A tyrosine stands on a strand of an HU family DNA-binding protein from Paracoccaceae, next to a helical surface of greasy side chains and arginines. That surface is the target site for a 69-residue, three-helix minibinder. The structures and binding effects described here all come from computation, with nothing measured.

The target: MTDNDDINDVPADETATEAEETAMLRKREIVAHVSQDTGQSKADVRLILDSALGYMRQGLLDGNELHYPTLGKIRIKHPNREGAKPMYRLIPAKDARIAAMQESDDD

The starting binder: QSLEEQVDAVMEAILILIYINLNLIALKKGDPEARRRAKRALRELERYAKKNGIEEFVEDYVKYVKKQL

Co-folded model of the target and the binder:
């Protein structure tokens, strides 16, 4: 009779949620480490990090190559063909590679 | 295909890269889970870069990290 109503379908696509959760955990760990390292609050670290990354983002959008010794160098190639997108390449800083190796090698 | 989308992908890849570096440092300090976290994050970096068409951006860094792990 009319009392056999179907349960409303509820979409439950959780794929975007899982990827978003992973990215949030990664950012939290970066912020926590920097906070411990500098003695600054996590809120202040987040503001500083976002501001610095924002300047880097805008520099790339403006067509600038970035040279930040502790990160490395971001080079931009501008193809001459119409419609071709710029290509970015990170040349890692030797200091970052050396720091990761030196903290445990020669132990 | 926009320039903004490509730059945003580059910026996110940099965040993954920073996370990998933190785990490489932790590995050297004896954290027993750091190698696993770094390997997982490296695979994620490679997948993310392929999905967003920026494999060349991370190519040299990926080679470097694979030598550390």
């Amino acid at each position: 009779m009319t009392d056999n109503d179907d349960i409303n379908d509820v979409p439950a696509d959780e794929t975007a949620t899982e990827a978003e959760e992973t990215a949030m955990l990664r950012k939290r760990e970066i912020v926590a480490h920097v906070s411990q390292d500098t003695g600054q609050s996590k809120a202040d670290v987040r503001l500083i990090l976002d501001s610095a990354l924002g300047y880097m983002r805008q520099g790339l959008l403006d067509g600038n190559e970035l040279h930040y010794p502790t990160l490395g160098k971001i080079r931009i190639k501008h193809p001459n063909r119409e419609g071709a997108k710029p290509m970015y390449r990170l040349i890692p800083a030797k200091d970052a590679r050396i720091a990761a190796m030196q903290e445990s090698d020669d132990d | 295909q926009s320039l903004e989308e490509q730059v945003d992908a580059v910026m996110e890849a940099i965040l993954i890269l920073i996370y990998i570096n933190l785990n490489l440092i932790a590995l050297k300090k004896g954290d027993p889970e750091a190698r696993r976290r770094a390997k997982r994050a490296l695979r994620e970096l490679e997948r993310y870069a392929k999905k967003n068409g920026i494999e060349e951006f991370v190519e040299d860094y990926v080679k470097y990290v694979k030598k550390q792990l």

Each candidate alters the running best, initially this starting binder, and is compared with it. Changes are always in the binder, and the residues they touch are the target's.

What do Q6M, E44Q and Y64V do together? Gln6 hydrogen-bonds to the Pro86 backbone and lies against Tyr88, Glu44 forms a salt bridge with Arg26, and Tyr64 grazes Ile98. The result is a predicted gain, making this the running best. Met6 rests on Lys85 and Tyr88, Gln44 hydrogen-bonds to Arg26, and Val64 brushes Asp95. The binder's Gln1 adds a backbone hydrogen bond to Lys85. Flexible methionine may suit the tyrosine's surroundings, though no change is tested alone.

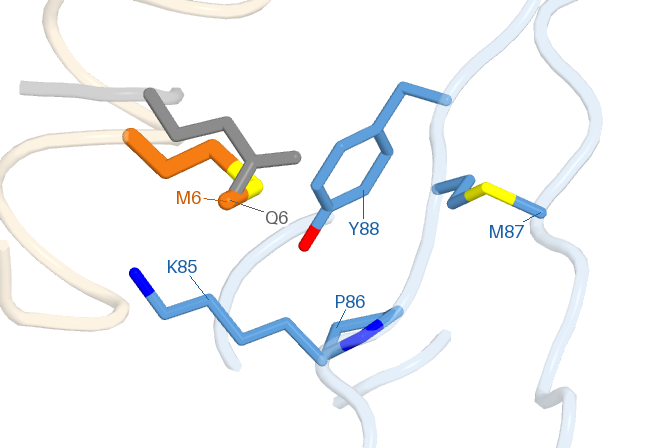
Q6M beside the target's Lys85, Pro86 and Tyr88, with the old side chain gray, the new one orange and target residues blue. These views use one predicted model apiece and draw its polar contacts as dashes; the text follows the consensus of the predictions, so the two can differ.

How about E4D, D8Y and E12D? Glu4 and Asp8 both form salt bridges with Arg57, while Glu12 skims Ala23. Computed binding goes down sharply. Asp4 lies against Leu61, Tyr8 leans on Arg57, and Asp12 has no lasting contact. Leaving the arginine without either acidic partner is the likely cost.

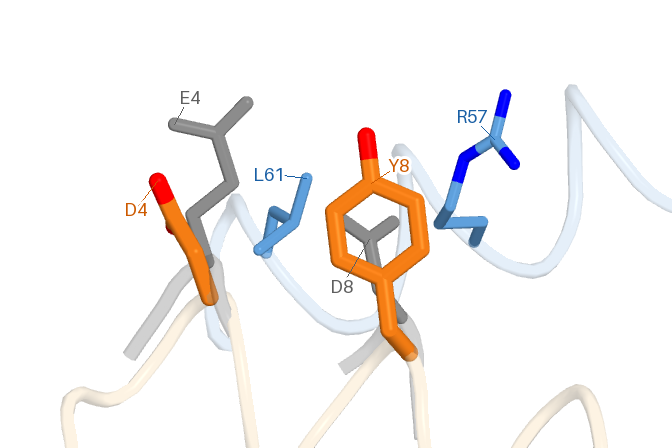
E4D and D8Y with the target's Arg57 and Leu61.

What follows from E12Y, L17M and F57V? Glu12 and Leu17 make only glancing contacts, whereas Phe57 touches Ile74, Tyr88, Arg89 and Leu90 and hydrogen-bonds to that strand, backbone to backbone. The predicted loss is large. The binder shifts, with Tyr12 on Glu20 and Ala23 and Met17 on Leu90. Val57 keeps only Tyr88 and a backbone bond to Leu90, so it probably cannot fill the ring's space.

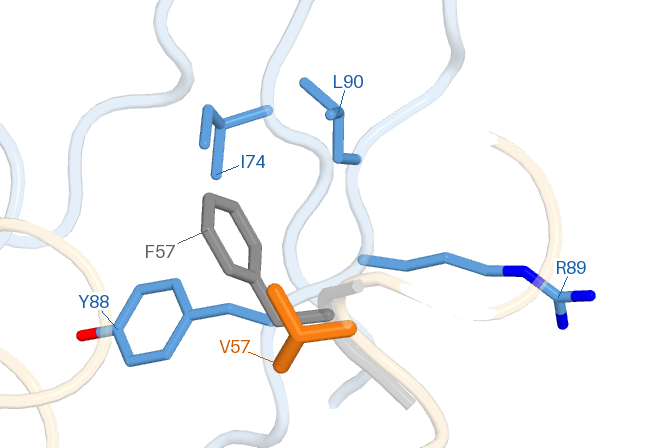
F57V with the target's Ile74, Tyr88, Arg89 and Leu90.

Where do L3M and Y19K lead? Leu3 sits against Leu61 and Pro86, and Tyr19 spans Arg26, Glu29 and Ile30. This candidate is predicted to bind more weakly. Met3 trades Leu61 for Tyr88, and Lys19 hardly reaches Glu29. An opposite charge seems a poor substitute for a broad ring, though Met3 may share the blame.

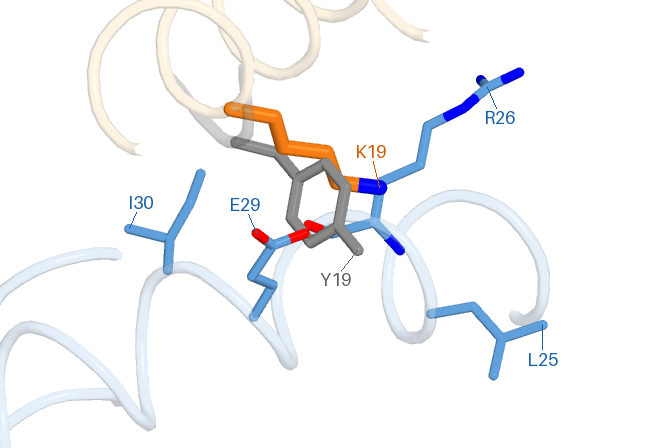
Y19K with the target's Arg26, Glu29 and Ile30.

What happens with I14V and Y61N? Ile14 grazes Met56 and Ile74, and Tyr61 rests on Pro92. Computed binding goes up, and both changes are carried forward. Val14 settles against Leu71, while Asn61 touches Leu90 and Pro92 and hydrogen-bonds to the Leu90 backbone. A short amide is plausibly a good match for a strand's exposed edge.

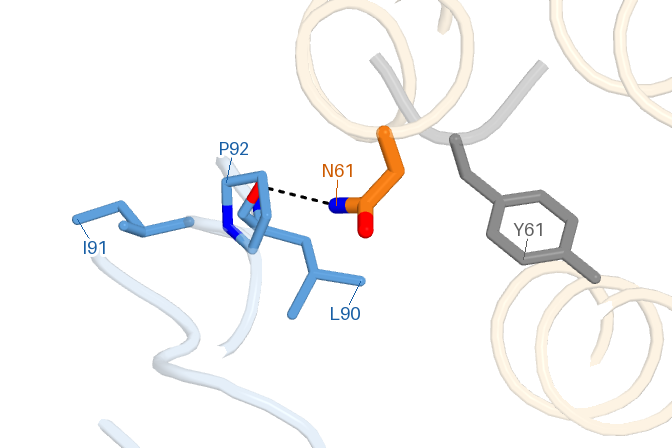
Y61N with the target's Leu90, Ile91 and Pro92.

How do M6F and K67M fare? Met6 covers Lys85 and Tyr88, and Lys67 lies on Ala100. They bring a large predicted loss. Phe6 contacts Pro86 and Tyr88, Met67 finds no steady partner, and the binder moves, losing its Gln1 bond to Lys85. The rigid ring may fit poorly beside this loop.

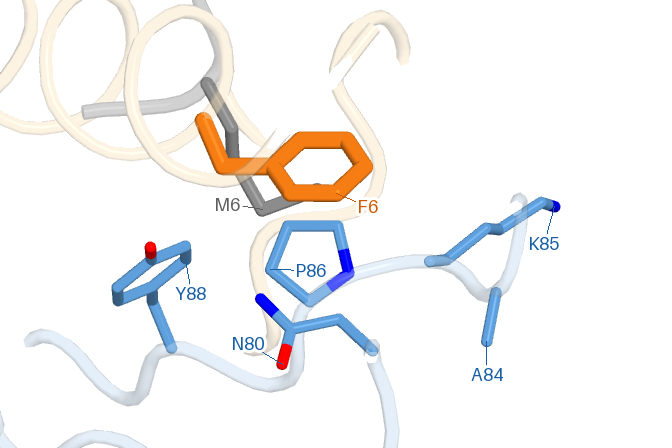
M6F with the target's Lys85, Pro86 and Tyr88.

What of Q44E and K67A? Gln44 hydrogen-bonds to Arg26, and Lys67 touches Ala100. Predicted binding is essentially unchanged, so the running best stays. Glu44 restores the salt bridge, and Ala67 still meets Ala100. Apparently either an amide or an acid can serve Arg26, which suggests the earlier gain owed little to E44Q.

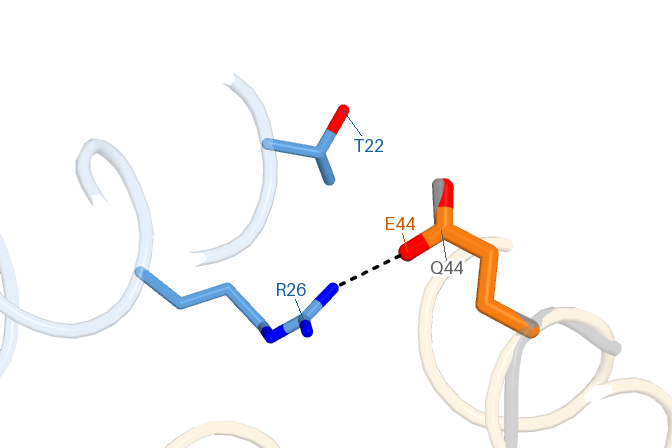
Q44E with the target's Thr22 and Arg26.

What comes of S2E and Y19D? Ser2 brushes Lys85, and Tyr19 lies across Arg26 and Glu29. The candidate is predicted to bind far more weakly. Glu2 remains peripheral, while Asp19 touches Arg26 but sits close to the similarly charged Glu29. Repulsion probably compounds the loss of the ring.

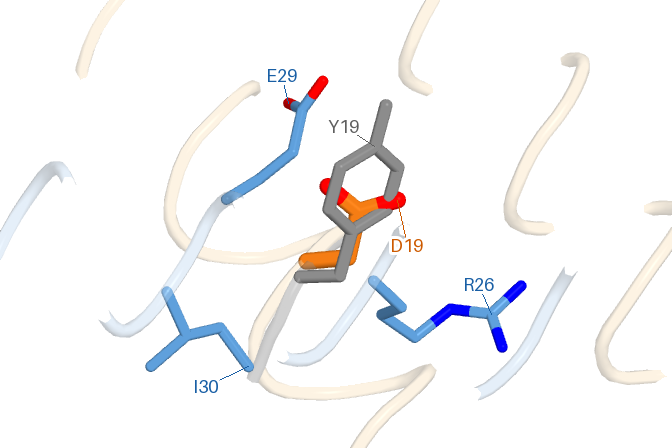
Y19D with the target's Arg26, Glu29 and Ile30.

How does the interface take L22E and V64M? Leu22 contacts Ile30 and His33, and Val64 contacts Pro92 and Ala96. Computed binding goes down steeply. Glu22 only skims His33, and Met64 keeps just Pro92. A charge may be unwelcome near Ile30, or methionine too long for its spot.

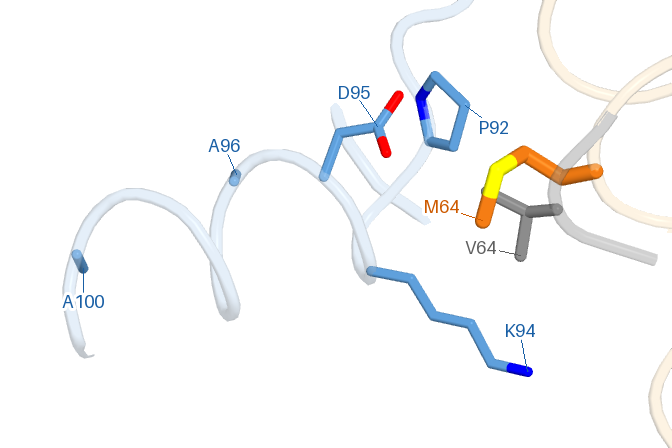
V64M with the target's Pro92, Ala96 and Ala100.

What do V10I and N61Y bring? Val10 touches Tyr88, and Asn61 bonds to the Leu90 backbone. The answer is a predicted loss. Ile10 keeps Tyr88, and Tyr61 lies on Leu90 and Pro92 without the hydrogen bond. This supports the idea that asparagine contributed to the earlier gain.

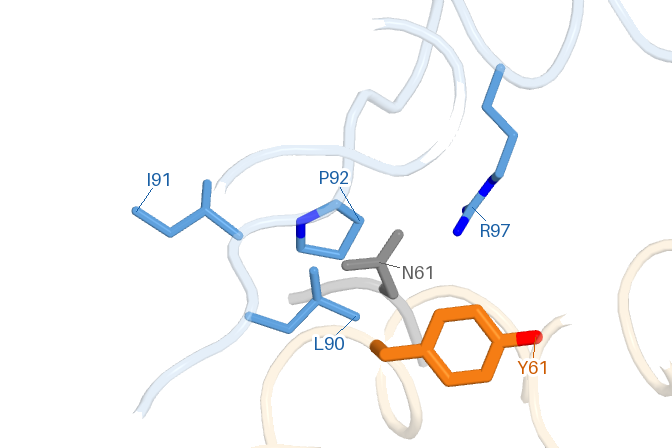
N61Y with the target's Leu90, Pro92 and Arg97.

And M6N with N61H? Met6 rests on Lys85 and Tyr88, while Asn61 holds the strand edge at Leu90. Computed binding goes down a long way. Asn6 bonds to the Pro86 backbone, as the original glutamine did, but leaves Lys85. His61 keeps the packing and drops the hydrogen bond. Both positions return to contacts like those at the start, which may explain the fall.

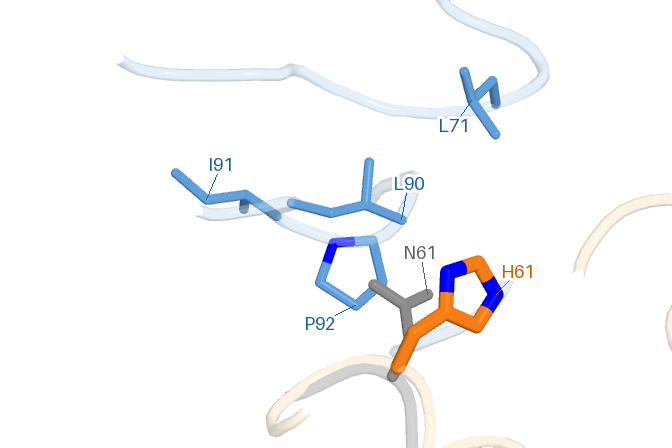
N61H with the target's Leu71, Leu90 and Pro92.

What is the effect of E4D and E12Y? Glu4 forms a salt bridge with Arg57, and Glu12 now forms one with Arg26. Binding is predicted to be weaker. The shorter Asp4 only grazes Arg57 and Leu61, and Tyr12 lies on Ala23. Both bridges disappear, the likeliest explanation.

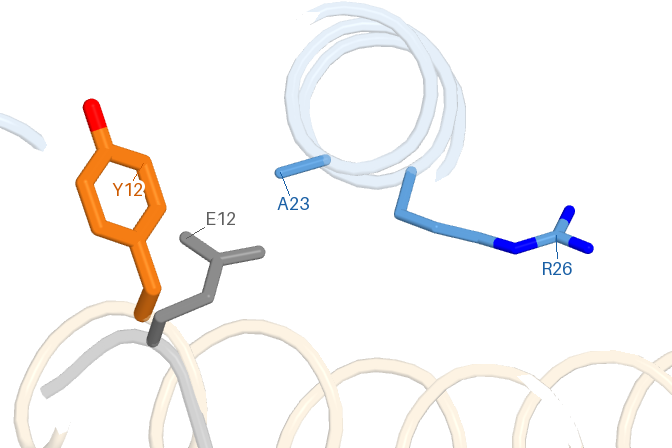
E12Y with the target's Ala23 and Arg26.

How do M11I and K67L play out? Met11 nestles among Leu53, Met56 and Arg57, and Lys67 meets Ala100. A large predicted loss follows. Ile11 adds Leu60 and Leu67 brushes Gln102, but the binder shifts and its Phe57 leaves Ile74 and Tyr88. Branching near the backbone at position 11 may disturb the wider fit.

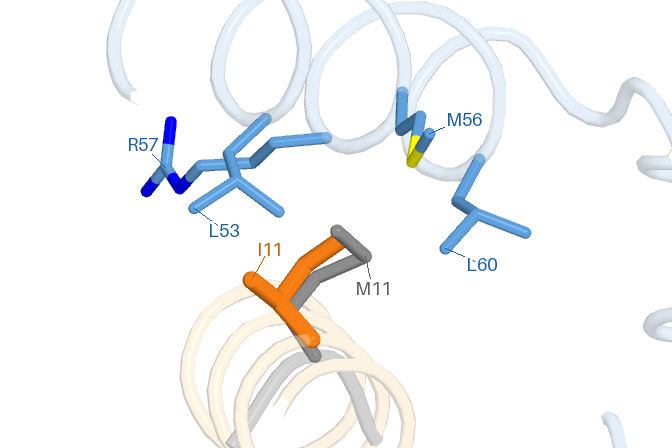
M11I with the target's Leu53, Met56, Arg57 and Leu60.

What about L15T and L22T? Leu15 touches Leu53, and Leu22 touches Ile30 and His33. This candidate is predicted to bind more tightly and becomes the running best. Thr15 only skims Ile30 and Leu53, and Thr22 keeps His33. The thinner contacts do not explain the gain. Still, losing Ile30 at position 22 seems insufficient to explain the earlier L22E result.

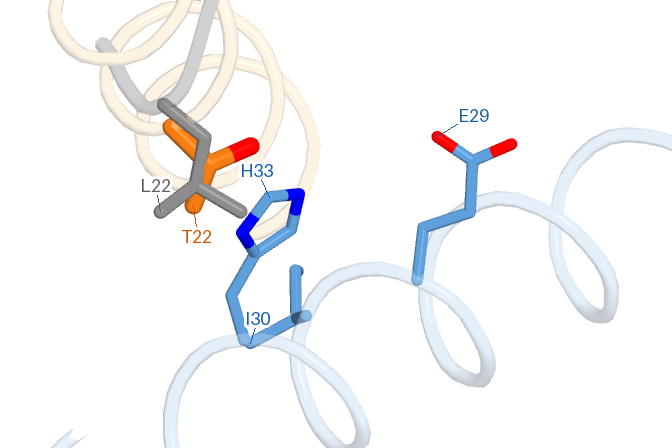
L22T with the target's Glu29, Ile30 and His33.

Where do V14I and Q68N take things? Val14 sits on Leu71, and Gln68 on Ala99 and Ala100. Computed binding goes down. Ile14 makes only light contact with Leu71 and Ile74, and Asn68 has no stable partner. Valine may fit more neatly, and asparagine may be too short.

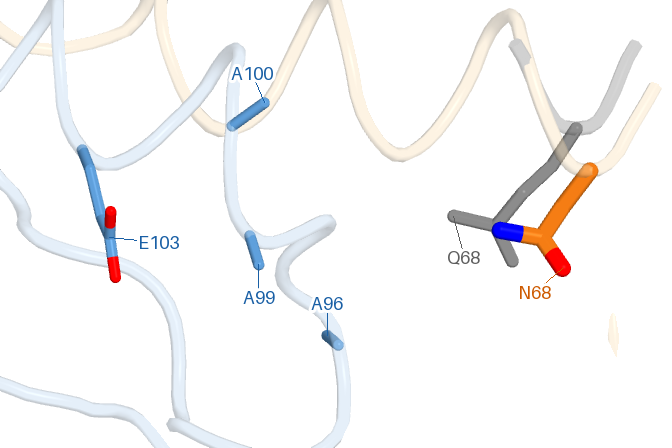
Q68N with the target's Ala96, Ala99 and Ala100.

What results from V10R and K39E? Val10 lies against Tyr88, while Lys39 has no regular target contact. The prediction stays level, and neither is kept. Arg10 still touches Tyr88, presumably through its carbon chain, and Glu39 stays unengaged. The binder's Phe57 and Asn61 lose their hydrogen bonds to Leu90, perhaps offset by its Val7 reaching Tyr88 and its Met11 reaching Leu60.

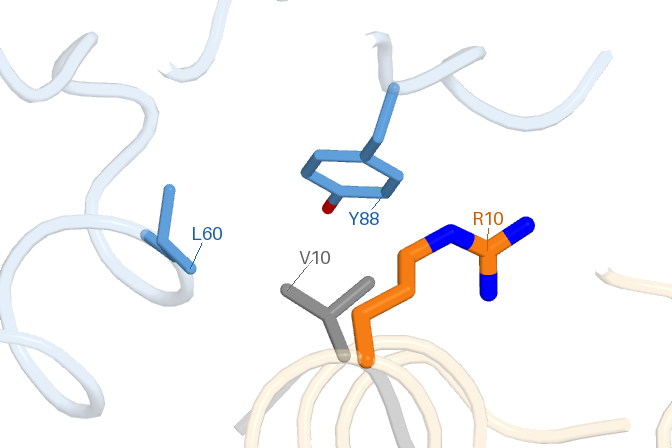
V10R with the target's Leu60 and Tyr88.

How do M11H, Q44R and K67L turn out? Met11 contacts Leu53, Met56 and Arg57, Gln44 bonds to Arg26, and Lys67 touches Ala100. Predicted binding is much weaker. His11 keeps those neighbors and bonds to the Leu53 backbone, Leu67 stays on Ala100, and Arg44 leaves Arg26, just grazing Ala19. A polar ring in a greasy patch and an arginine near another arginine are both plausible causes.

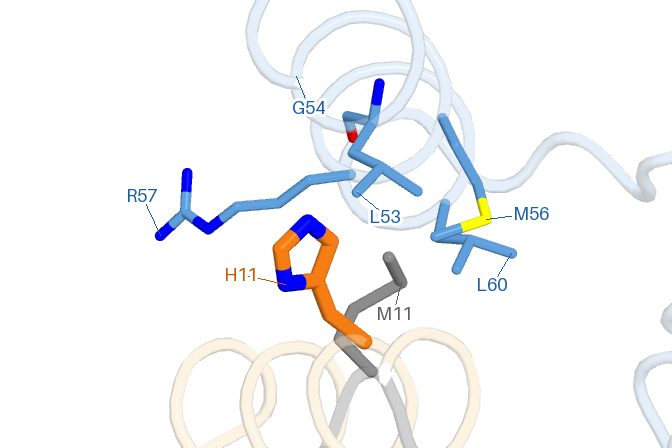
M11H with the target's Leu53, Met56, Arg57 and Leu60.

What happens under E4D, V7L and Q44R? Glu4 pairs with Arg57, Val7 fits against Arg57, Leu60 and Leu61, and Gln44 bonds to Arg26. The predicted loss is severe. No reliable binding arrangement emerges, so the new contacts are unknown. Leucine might crowd the interface, but the other two changes have each appeared in weaker candidates already.

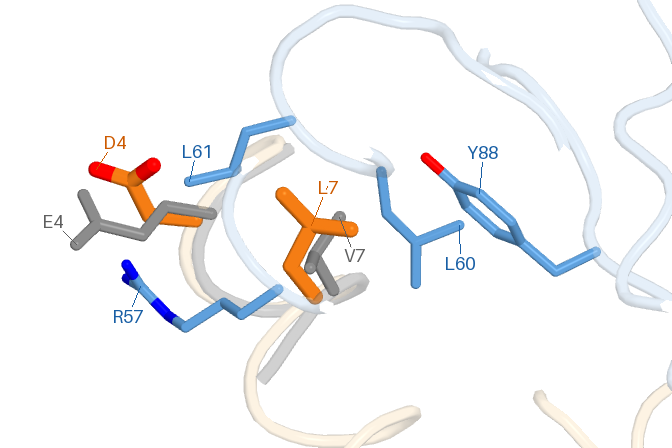
V7L and E4D, laid onto the earlier design's pose, with the target's Arg57, Leu60, Leu61 and Tyr88.

What do V10R, K28Q and R35K do? Val10 touches Tyr88, Lys28 brushes Ala99, and Arg35 has no consistent partner. Computed binding holds about steady, and the running best stands. Arg10 again meets Tyr88, while Gln28 and Lys35 make no lasting contact. The binder's Glu4 salt bridge and Asn61 hydrogen bond vanish, possibly balanced by new contacts that include a bridge from its Lys29 to the target's Asp37.

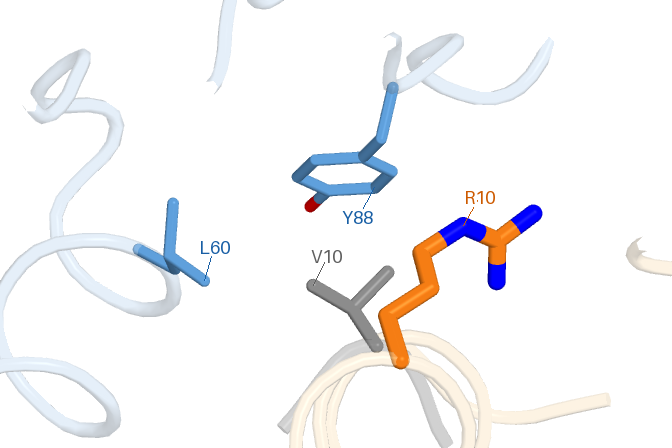
V10R with the target's Leu60 and Tyr88.

The best design overall carries Q6M, I14V, L15T, L22T, E44Q, Y61N and Y64V. It is predicted to bind far more tightly than the start, with a confidently modelled interface.

Its sequence: QSLEEMVDAVMEAVTILIYINTNLIALKKGDPEARRRAKRALRQLERYAKKNGIEEFVEDNVKVVKKQL

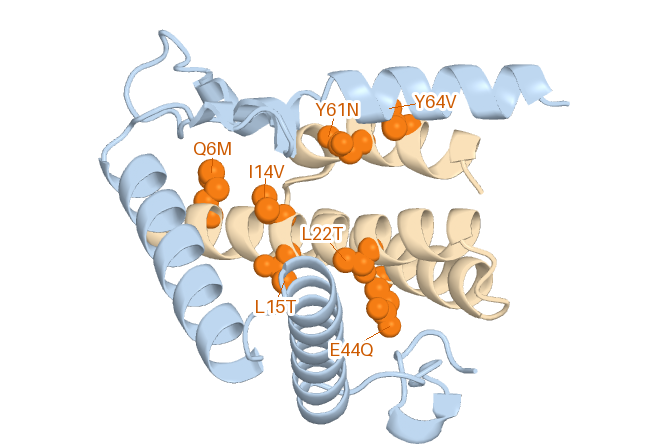
The final complex, with the target pale blue, the binder pale orange and side chains that differ from the start as orange spheres.

So what does this target want? Since changes came in groups, the preferences are inferences. The predictions favor a hydrophobic center, with the binder's Val7 and Met11 against the helix bearing Leu53 and Arg57, and a compact Val14 on Leu71. Along the target's strand and its neighboring loops, they favor flexible Met6, aromatic Phe57, small Val64 and an Asn61 that can reach the Leu90 backbone.

The target's arginines call for acidic or polar partners: the binder's Glu4 and Asp8 for Arg57, and Glu12 plus glutamine or glutamate at 44 for Arg26. Binder position 19 favors tyrosine, 15 and 22 do well with threonine, 68 may need glutamine's reach, and 10 tolerates arginine.

The predictions argue against shortening the binder's Glu4, putting a charge at 19 or an arginine at 44, and shrinking Phe57. They also disfavor rings at 6 and 61, and isoleucine or histidine at 11, even when the replacement makes extra contacts.